# Fitting a nanobody to a DUF3343 protein

The site considered here, on a DUF3343 domain-containing protein from a Christensenellaceae bacterium, posed a problem of mixed chemistry. Nonpolar strand and loop residues lay beside a helical surface bearing both charges, so a binder had to exclude water in some places without stranding polar groups in others. All structures and outcomes below were computed, and remain plausible but untested predictions.

Target sequence: MKEELSLVIAFDATSDAFAAEDVFRQNGLSGRLIPLPESISAGCGLAWRAESNLEKELTDALKSIDITSAHIYYLIL

Starting nanobody: EVQLVESGGGLVQAGESLRLSCAASGSVSEFDIAGWYRQPPGKQREGVAAILANGQTDYAESVKGRFAISKANAKNTVYLQMNSLRPEDTAVYYCKVTIGRAEYWGQGTQVTVSS

Modelled complex:
């Protein structure tokens, strides 16, 4: 697989990762859950991987369900 | 490619247990993530439990202490042990596995918990 710059969202709690997945799917936002990359030392074991240009859309969706503990990284994956 | 088949659903009374199985067939490699989701009547599908390739497990708060996810890699099978079932656990349960960039879903199995 070709490595590329990706937006990665880490969550403090597993329930936040599941809720985020639901709201992203409901809003038609592309991406998927992945295991938390080893380079990220905090958060639960699940992260969201998306195209690097979706930060505003993804953060807006998280706000709509009151998730404030998400942490955003840009990683080559 | 990869096909998932859930089994083990049914009608039970509150307080009883069920064990769901999700067997993967086809060109299966080790799951990066395997999980169970449920869709209660009239509600959106919600995540229930996940298990990672390294064996780490994660649960929705509503099922912690009652449900246990596990896997048998040699059988390409994921399990959900559901104890102390409540009527609010009534839902269609789906398994999902992630292998690389691909996600695969089962067709679902009904769990009905009567009081």
């Amino acid at each position: 697989m070709k490595e590329e710059l990706s937006l990665v969202i880490a969550f403090d709690a597993t329930s936040d990762a599941f809720a985020a997945e639901d709201v992203f799917r409901q809003n038609g936002l592309s991406g998927r859950l992945i295991p938390l990359p080893e380079s990220i030392s905090a958060g639960c074991g699940l992260a969201w991987r998306a195209e690097s240009n979706l930060e505003k859309e993804l953060t807006d969706a998280l706000k709509s369900i009151d998730i404030t503990s998400a942490h955003i990284y840009y990683l080559i994956l | 490619e990869v096909q998932l088949v859930e089994s083990g659903g049914g009608l039970v009374q509150a307080g009883e247990s069920l064990r769901l199985s999700c067997a993967a067939s086809g060109s299966v490699s080790e799951f990066d993530i395997a999980g169970w989701y449920r869709q209660p009547p009239g509600k959106q599908r919600e995540g229930v439990a996940a298990i990672l390739a390294n064996g780490q497990t994660d649960y929705a708060e509503s099922v912690k202490g009652r449900f246990a996810i596990s896997k048998a890699n040699a059988k390409n099978t994921v399990y959900l042990q559901m104890n102390s079932l409540r009527p609010e656990d009534t839902a269609v349960y789906y398994c999902k596995v992630t292998i690389g960039r691909a996600e695969y879903w089962g067709q679902g199995t009904q769990v009905t918990v009567s009081s």

Numbering runs sequentially along each chain and follows no antibody scheme. Substitutions always refer to the binder, and each mutant was built on, and compared with, the current lead, initially the starting nanobody.

## 1. D32G+L52Y+Q56K+D58K

This mutant was predicted to bind far more loosely than the current lead. In CDR2, Leu52 had rested on target Gly45, Asp58 had hydrogen-bonded to target Thr14, and Gln56 had grazed Gly45. Asp32 in CDR1 had brushed target Pro35. No reliable pose emerged, so no single substitution could be blamed.

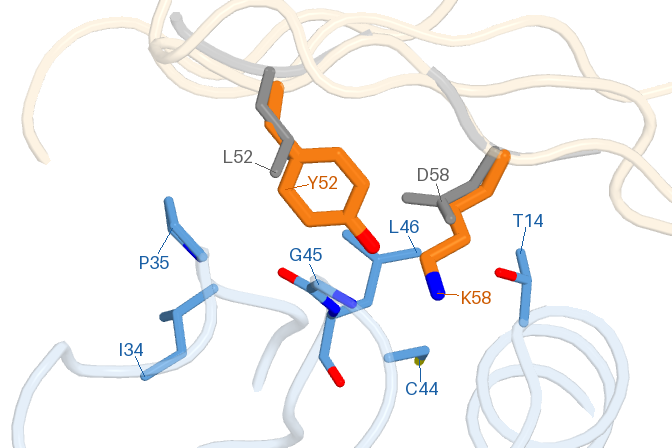
D58K and L52Y overlaid on the earlier pose near target Thr14, Gly45 and Leu46, with old side chains gray, new ones orange and target residues blue. The close-ups each come from a single predicted structure, whose polar contacts are dashed; the discussion ignores those that don't recur across predictions.

## 2. V28I

Carrying V28I, the modelled complex appeared about as stable as the current lead. Neither side chain at this CDR1 position held a steady target contact. A new hydrogen bond from the binder's Gly100 backbone to target Arg32 brought no evident benefit.

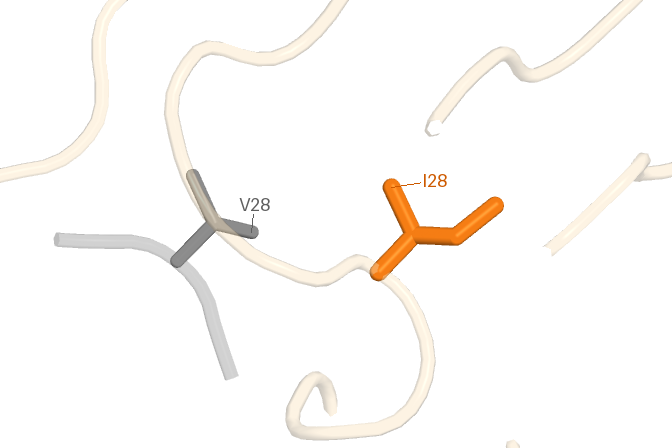
V28I, with the old binder overlaid on the new pose and no target residue nearby.

## 3. T57E

Essentially no effect on affinity was expected from T57E. Neither threonine nor glutamate at this CDR2 position engaged the target, so the added charge presumably remained in water. Binder Arg101 left target Met1 without apparent cost.

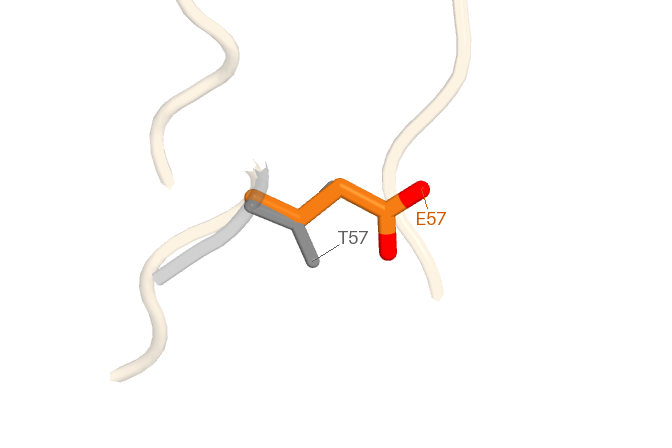
T57E, with no target residue close enough to draw.

## 4. D58L

As a result of D58L, a large gain in affinity was predicted. Aspartate had touched and hydrogen-bonded to target Thr14. Leucine gave up that bond but packed against Thr14, Gly45 and Leu46, while binder Leu52 drew back from Gly45 and Arg101 from Met1. Covering this largely nonpolar patch with hydrocarbon was probably worth more than a bond from a carboxylate that is costly to dehydrate. This mutant became the current lead.

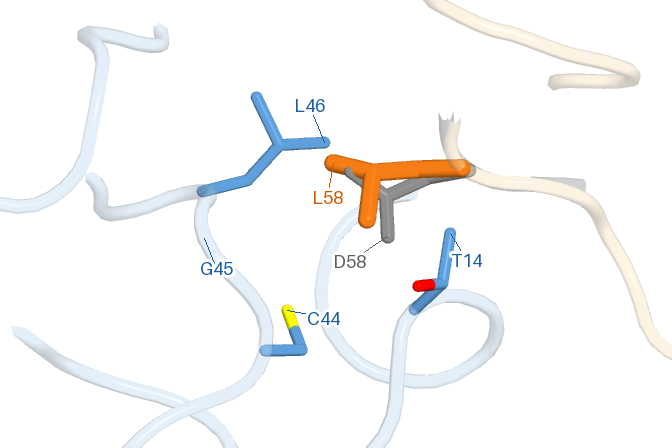
D58L beside target Thr14, Cys44, Gly45 and Leu46.

## 5. V28I+E30S+T57E+A102D

Computed binding was about unchanged for this mutant. These positions, spread over all three CDRs, lacked steady target contacts before and after, which probably explained the tolerance. Binder Asp32 settled against target Pro35, but the substitutions were not retained.

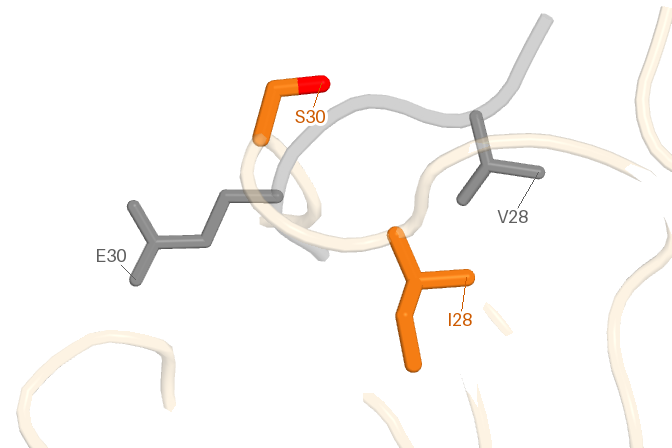
V28I and E30S, with the old binder overlaid on the new pose and no target residue nearby.

## 6. L58T

When L58T was introduced, predicted binding was greatly weakened. Threonine kept the contact with target Thr14 but lost Gly45 and Leu46. Its shorter, partly polar side chain apparently could not cover the patch, suggesting that leucine's value lay in reaching those residues.

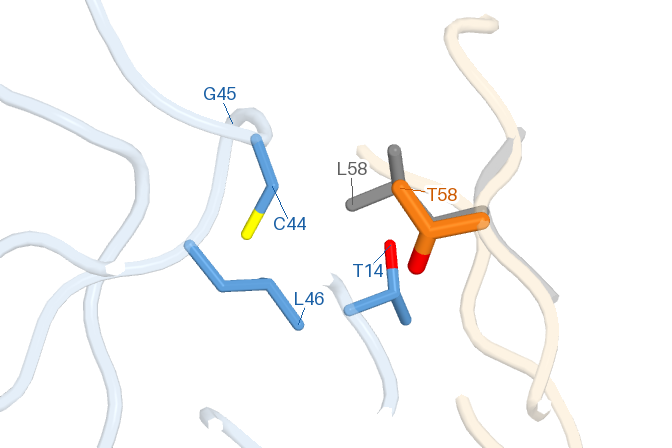
L58T beside target Thr14, Gly45 and Leu46.

## 7. I33V

The I33V mutant was predicted to bind more loosely than the current lead. Binder Ile33, in CDR1, had lain across the target's strand residues Leu33, Ile34, Pro35 and Leu46. Valine, one carbon smaller, no longer reached target Leu33, and the less complete nonpolar packing was the likely cost.

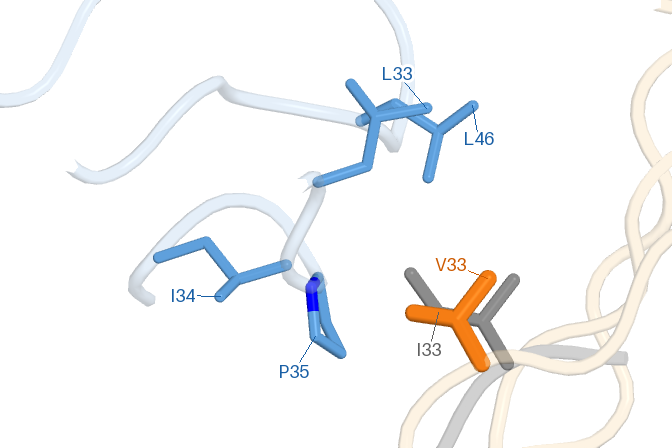
I33V against target Leu33, Ile34, Pro35 and Leu46.

## 8. A34M

With A34M, the modelled complex appeared about as stable as the current lead. Although next to binder Ile33, neither alanine nor the longer methionine made steady contact with the target. Binder Asp32 again met target Pro35 to no clear advantage.

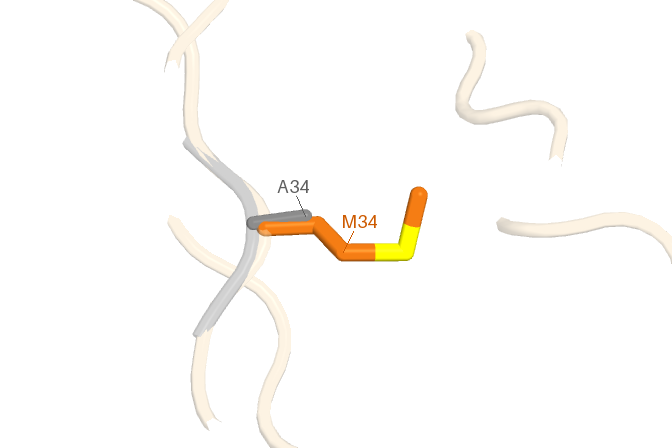
A34M, with no target residue within drawing range.

## 9. I33L+L52F+K96R+E103Q

The predicted effect on affinity was strongly detrimental, and no dependable pose was found. Besides altering the strand-packing Ile33 and lightly engaged Leu52, the mutant changed two CDR3 salt bridges, from Lys96 to target Glu21 and from Glu103 to target Arg25. Glutamine lacks the charge for the latter, but the individual costs could not be separated.

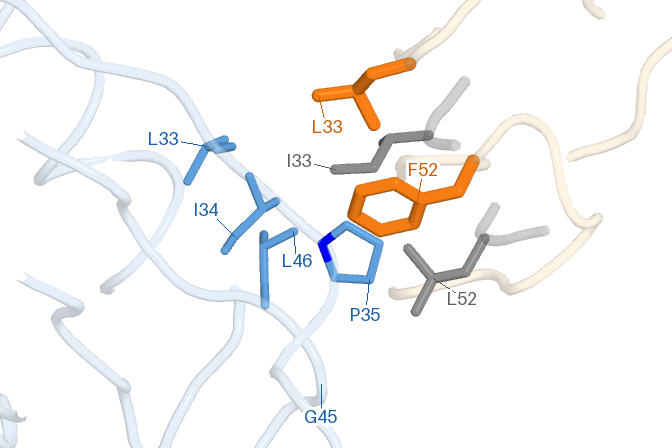
I33L and L52F near target Leu33, Ile34, Pro35, Gly45 and Leu46.

## 10. I33L+L52M+Y59Q+R101D

With these substitutions, much of the predicted affinity was lost. Leucine at binder position 33 missed target Pro35, which binder Met52 now touched along with Gly45. Gln59, like the tyrosine before it, only skimmed target Thr14. In CDR3, Asp101 turned a like-charge encounter with target Arg32 into a salt bridge, yet the combination still suffered. Altered branching at position 33 may have contributed.

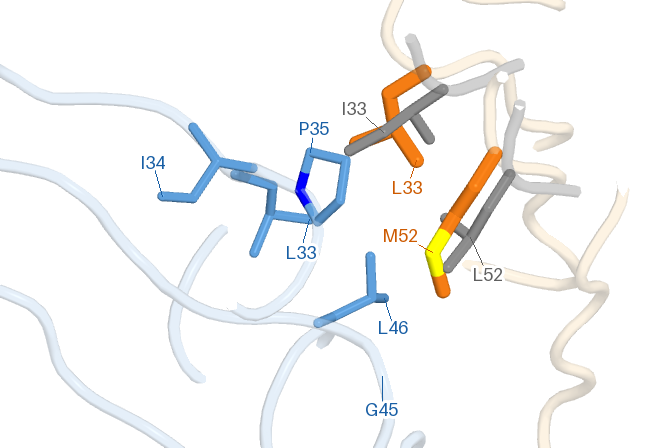
I33L and L52M against target Leu33, Ile34, Pro35, Gly45 and Leu46.

## 11. A102N

The calculation showed no real change in binding for A102N. This CDR3 position stayed clear of the target, leaving the new amide without a partner there. Binder Leu52 regained target Gly45, but the current lead stood.

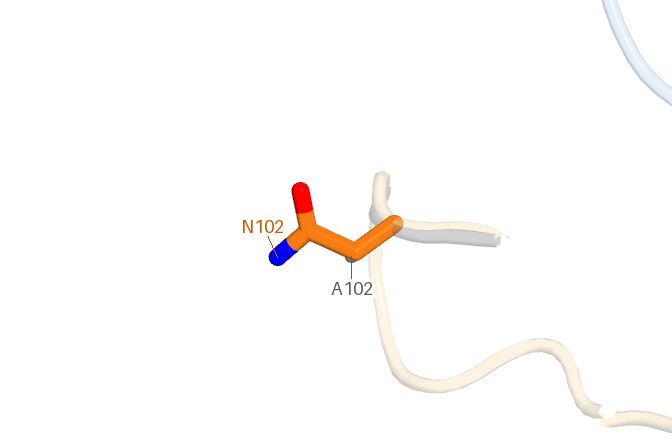
A102N, with no target residue near enough to show.

## 12. A34M+A53S+T57E+Y59N

When these substitutions were introduced, predicted binding improved. Met34 and Glu57 made no steady target contact, and each had been neutral alone. In CDR2, Ser53 newly grazed target Pro35, and Asn59, like tyrosine, only brushed target Thr14.

The clearer changes lay elsewhere. The binder's framework Glu61 hydrogen-bonded to the target's Thr14 backbone, and binder Asp32 and Leu52 packed on target Pro35 and Gly45, respectively. Binder Leu58 left Thr14, now lying on target Cys44, Gly45 and Leu46, and binder Arg101 stopped packing on target Arg32. A subtle reseating may have helped, though no single substitution could be credited. All four were carried forward in the new current lead.

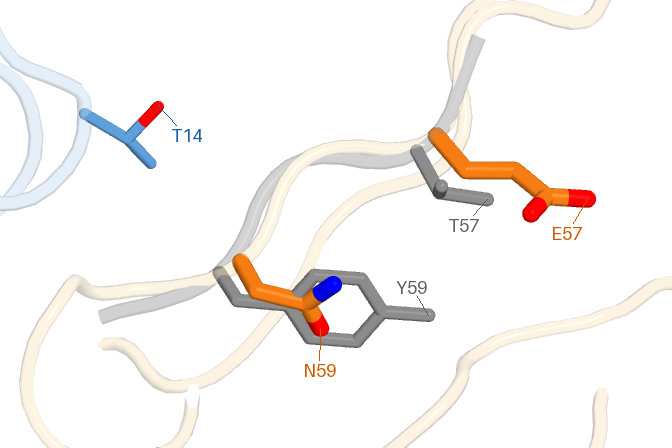
Y59N and T57E, shown with target Thr14.

## 13. I33T+L52T+L58M+G100M

This mutant was predicted to bind far more loosely than the current lead. Binder Thr33 lost target Pro35 and Leu46, Thr52 moved from target Gly45 to Pro35, and Met58 traded target Cys44 for Thr14. Met100 kept the backbone bond to target Arg32. New contacts, including a salt bridge from binder Asp32 to Arg32, did not compensate, perhaps because the smaller, more polar threonines covered the nonpolar surface poorly.

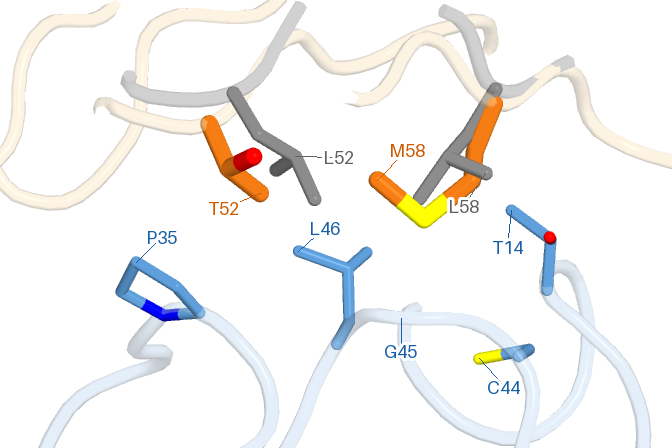
L58M and L52T near target Thr14, Pro35, Cys44, Gly45 and Leu46.

## 14. I33G

Carrying I33G, the modelled complex appeared far less stable, with no credible pose. Glycine removed the whole side chain that had spanned target Leu33, Ile34, Pro35 and Leu46, and may also have loosened CDR1. Together with the valine result, this marked binder Ile33 as a probable anchor.

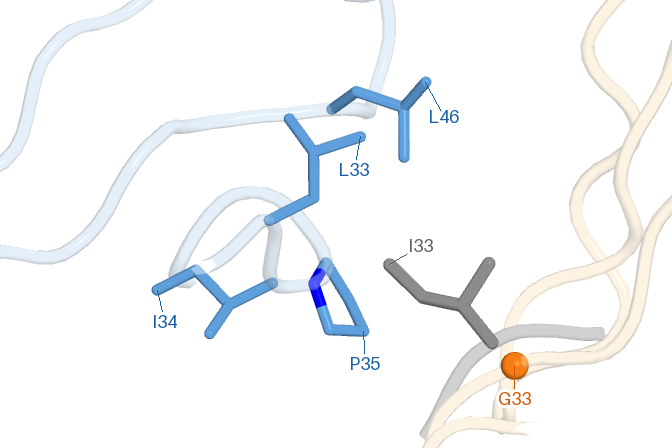
I33G overlaid on the earlier pose beside target Leu33, Ile34, Pro35 and Leu46.

## 15. T98S

No appreciable effect on affinity was expected from T98S. Neither residue at this CDR3 position steadily touched the target. Binder Glu61 lost its bond to the target's Thr14 backbone, suggesting that this bond alone had not driven the gain in mutant 12.

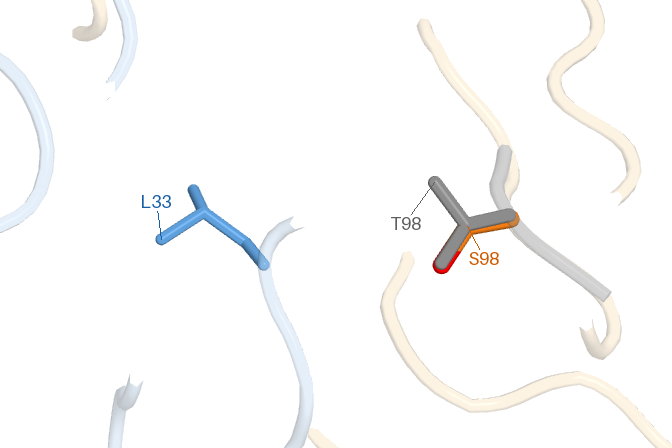
T98S, shown with target Leu33.

## 16. L58F

As a result of L58F, predicted affinity fell sharply. Phenylalanine kept target Gly45 and Leu46, lost Cys44, and reached Thr14 and Phe18. Contacts formed elsewhere too, including a bond from the binder's Gly47 backbone to target Asp22. However, binder Ile33 lost target Leu46, Tyr37 lost target Phe18, and Leu52 lost target Gly45. The rigid ring was probably too bulky, disturbing the packing around it.

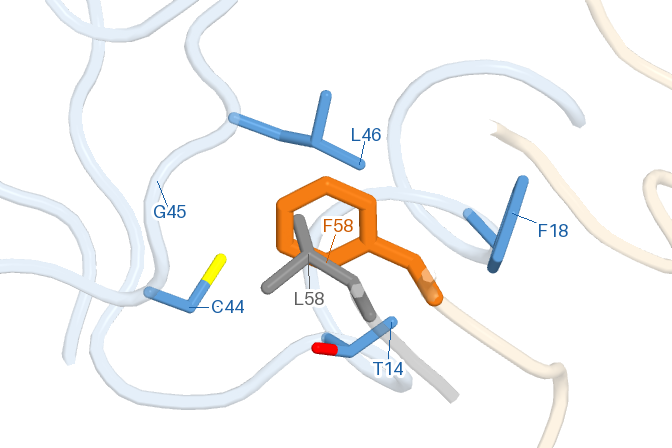
L58F among target Thr14, Phe18, Cys44, Gly45 and Leu46.

## 17. I33A+L52I+L58G+G100R

Computed binding decreased steeply for this mutant, which yielded no trustworthy pose. Ala33 and Gly58 stripped away the side chains that had covered the target's strands and adjoining loop, a plausible cause. Ile52 also reshaped the residue on target Gly45, and Arg100 added positive charge where the backbone had bonded to target Arg32.

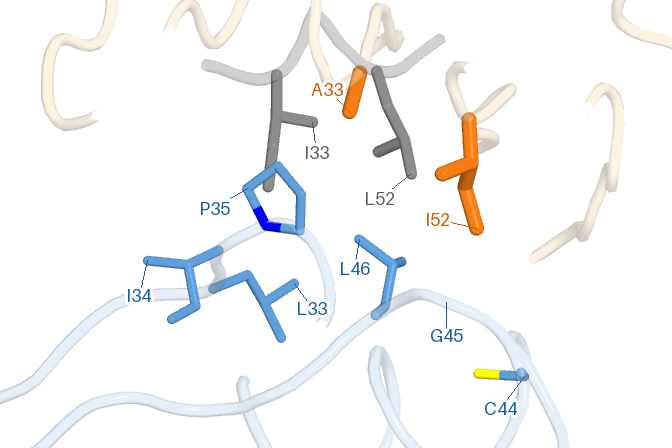
L52I and I33A near target Leu33, Ile34, Pro35, Gly45 and Leu46.

## 18. S53E+T98K+G100A+R101W

When these substitutions were introduced, predicted binding was much weakened. Binder Glu53 lost serine's slight touch on target Pro35, and Ala100 preserved the backbone bond to target Arg32. Lys98, at a previously unengaged position, formed a salt bridge with target Glu21 but approached the like-charged Arg25. Trp101 gave up arginine's salt bridge to target Glu4 and only grazed Met1 and Arg32. Binder Ile33 also lost target Leu46. Both charge and packing may have contributed.

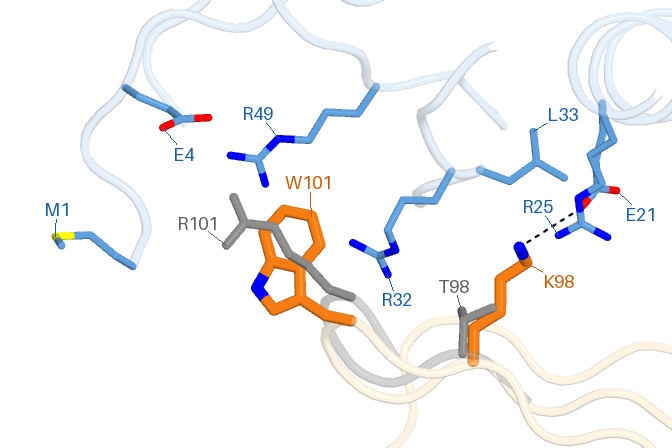
R101W and T98K near target Met1, Glu4, Glu21, Arg25 and Arg32.

## What the predictions favored

The best design was mutant 12, carrying A34M+A53S+T57E+D58L+Y59N. It had a confidently modelled interface and was predicted to bind far better than the starting nanobody.

Final sequence: EVQLVESGGGLVQAGESLRLSCAASGSVSEFDIMGWYRQPPGKQREGVAAILSNGQELNAESVKGRFAISKANAKNTVYLQMNSLRPEDTAVYYCKVTIGRAEYWGQGTQVTVSS

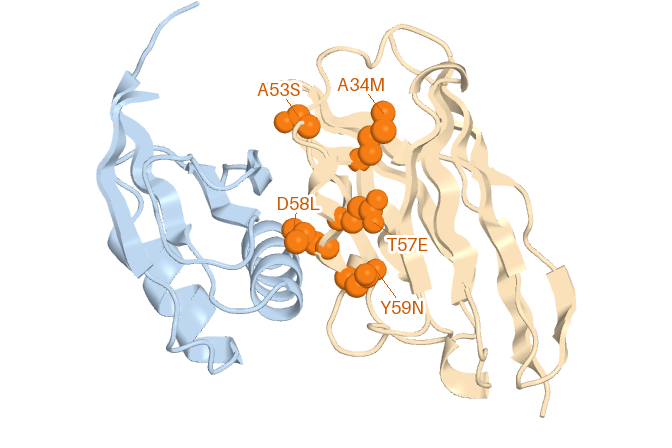
The final complex, with the target pale blue, the binder pale orange and side chains differing from the start as orange spheres.

Above all, the predictions favored two well-fitted aliphatic side chains: isoleucine at binder position 33, across target Leu33, Ile34, Pro35 and Leu46, and leucine at binder position 58, against target Cys44, Gly45 and Leu46. Binder Leu52 supported them at Gly45.

Around this core, the favored design paired binder Lys96, Glu103 and Arg101 with target Glu21, Arg25 and Glu4, respectively. Its framework Tyr37 met target Phe18 and Glu21, Gln44 bonded to target Gln26, and Glu61 to target Thr14 and Ser15. None of these binder residues was substituted alone, so their individual worth remained uncertain. Binder positions 28, 30, 34, 57 and 102 tolerated the changes tried.

The predictions argued against shrinking position 33, against short polar residues or a bulky ring at position 58, and against counting on a new salt bridge to make up for disturbed nonpolar packing.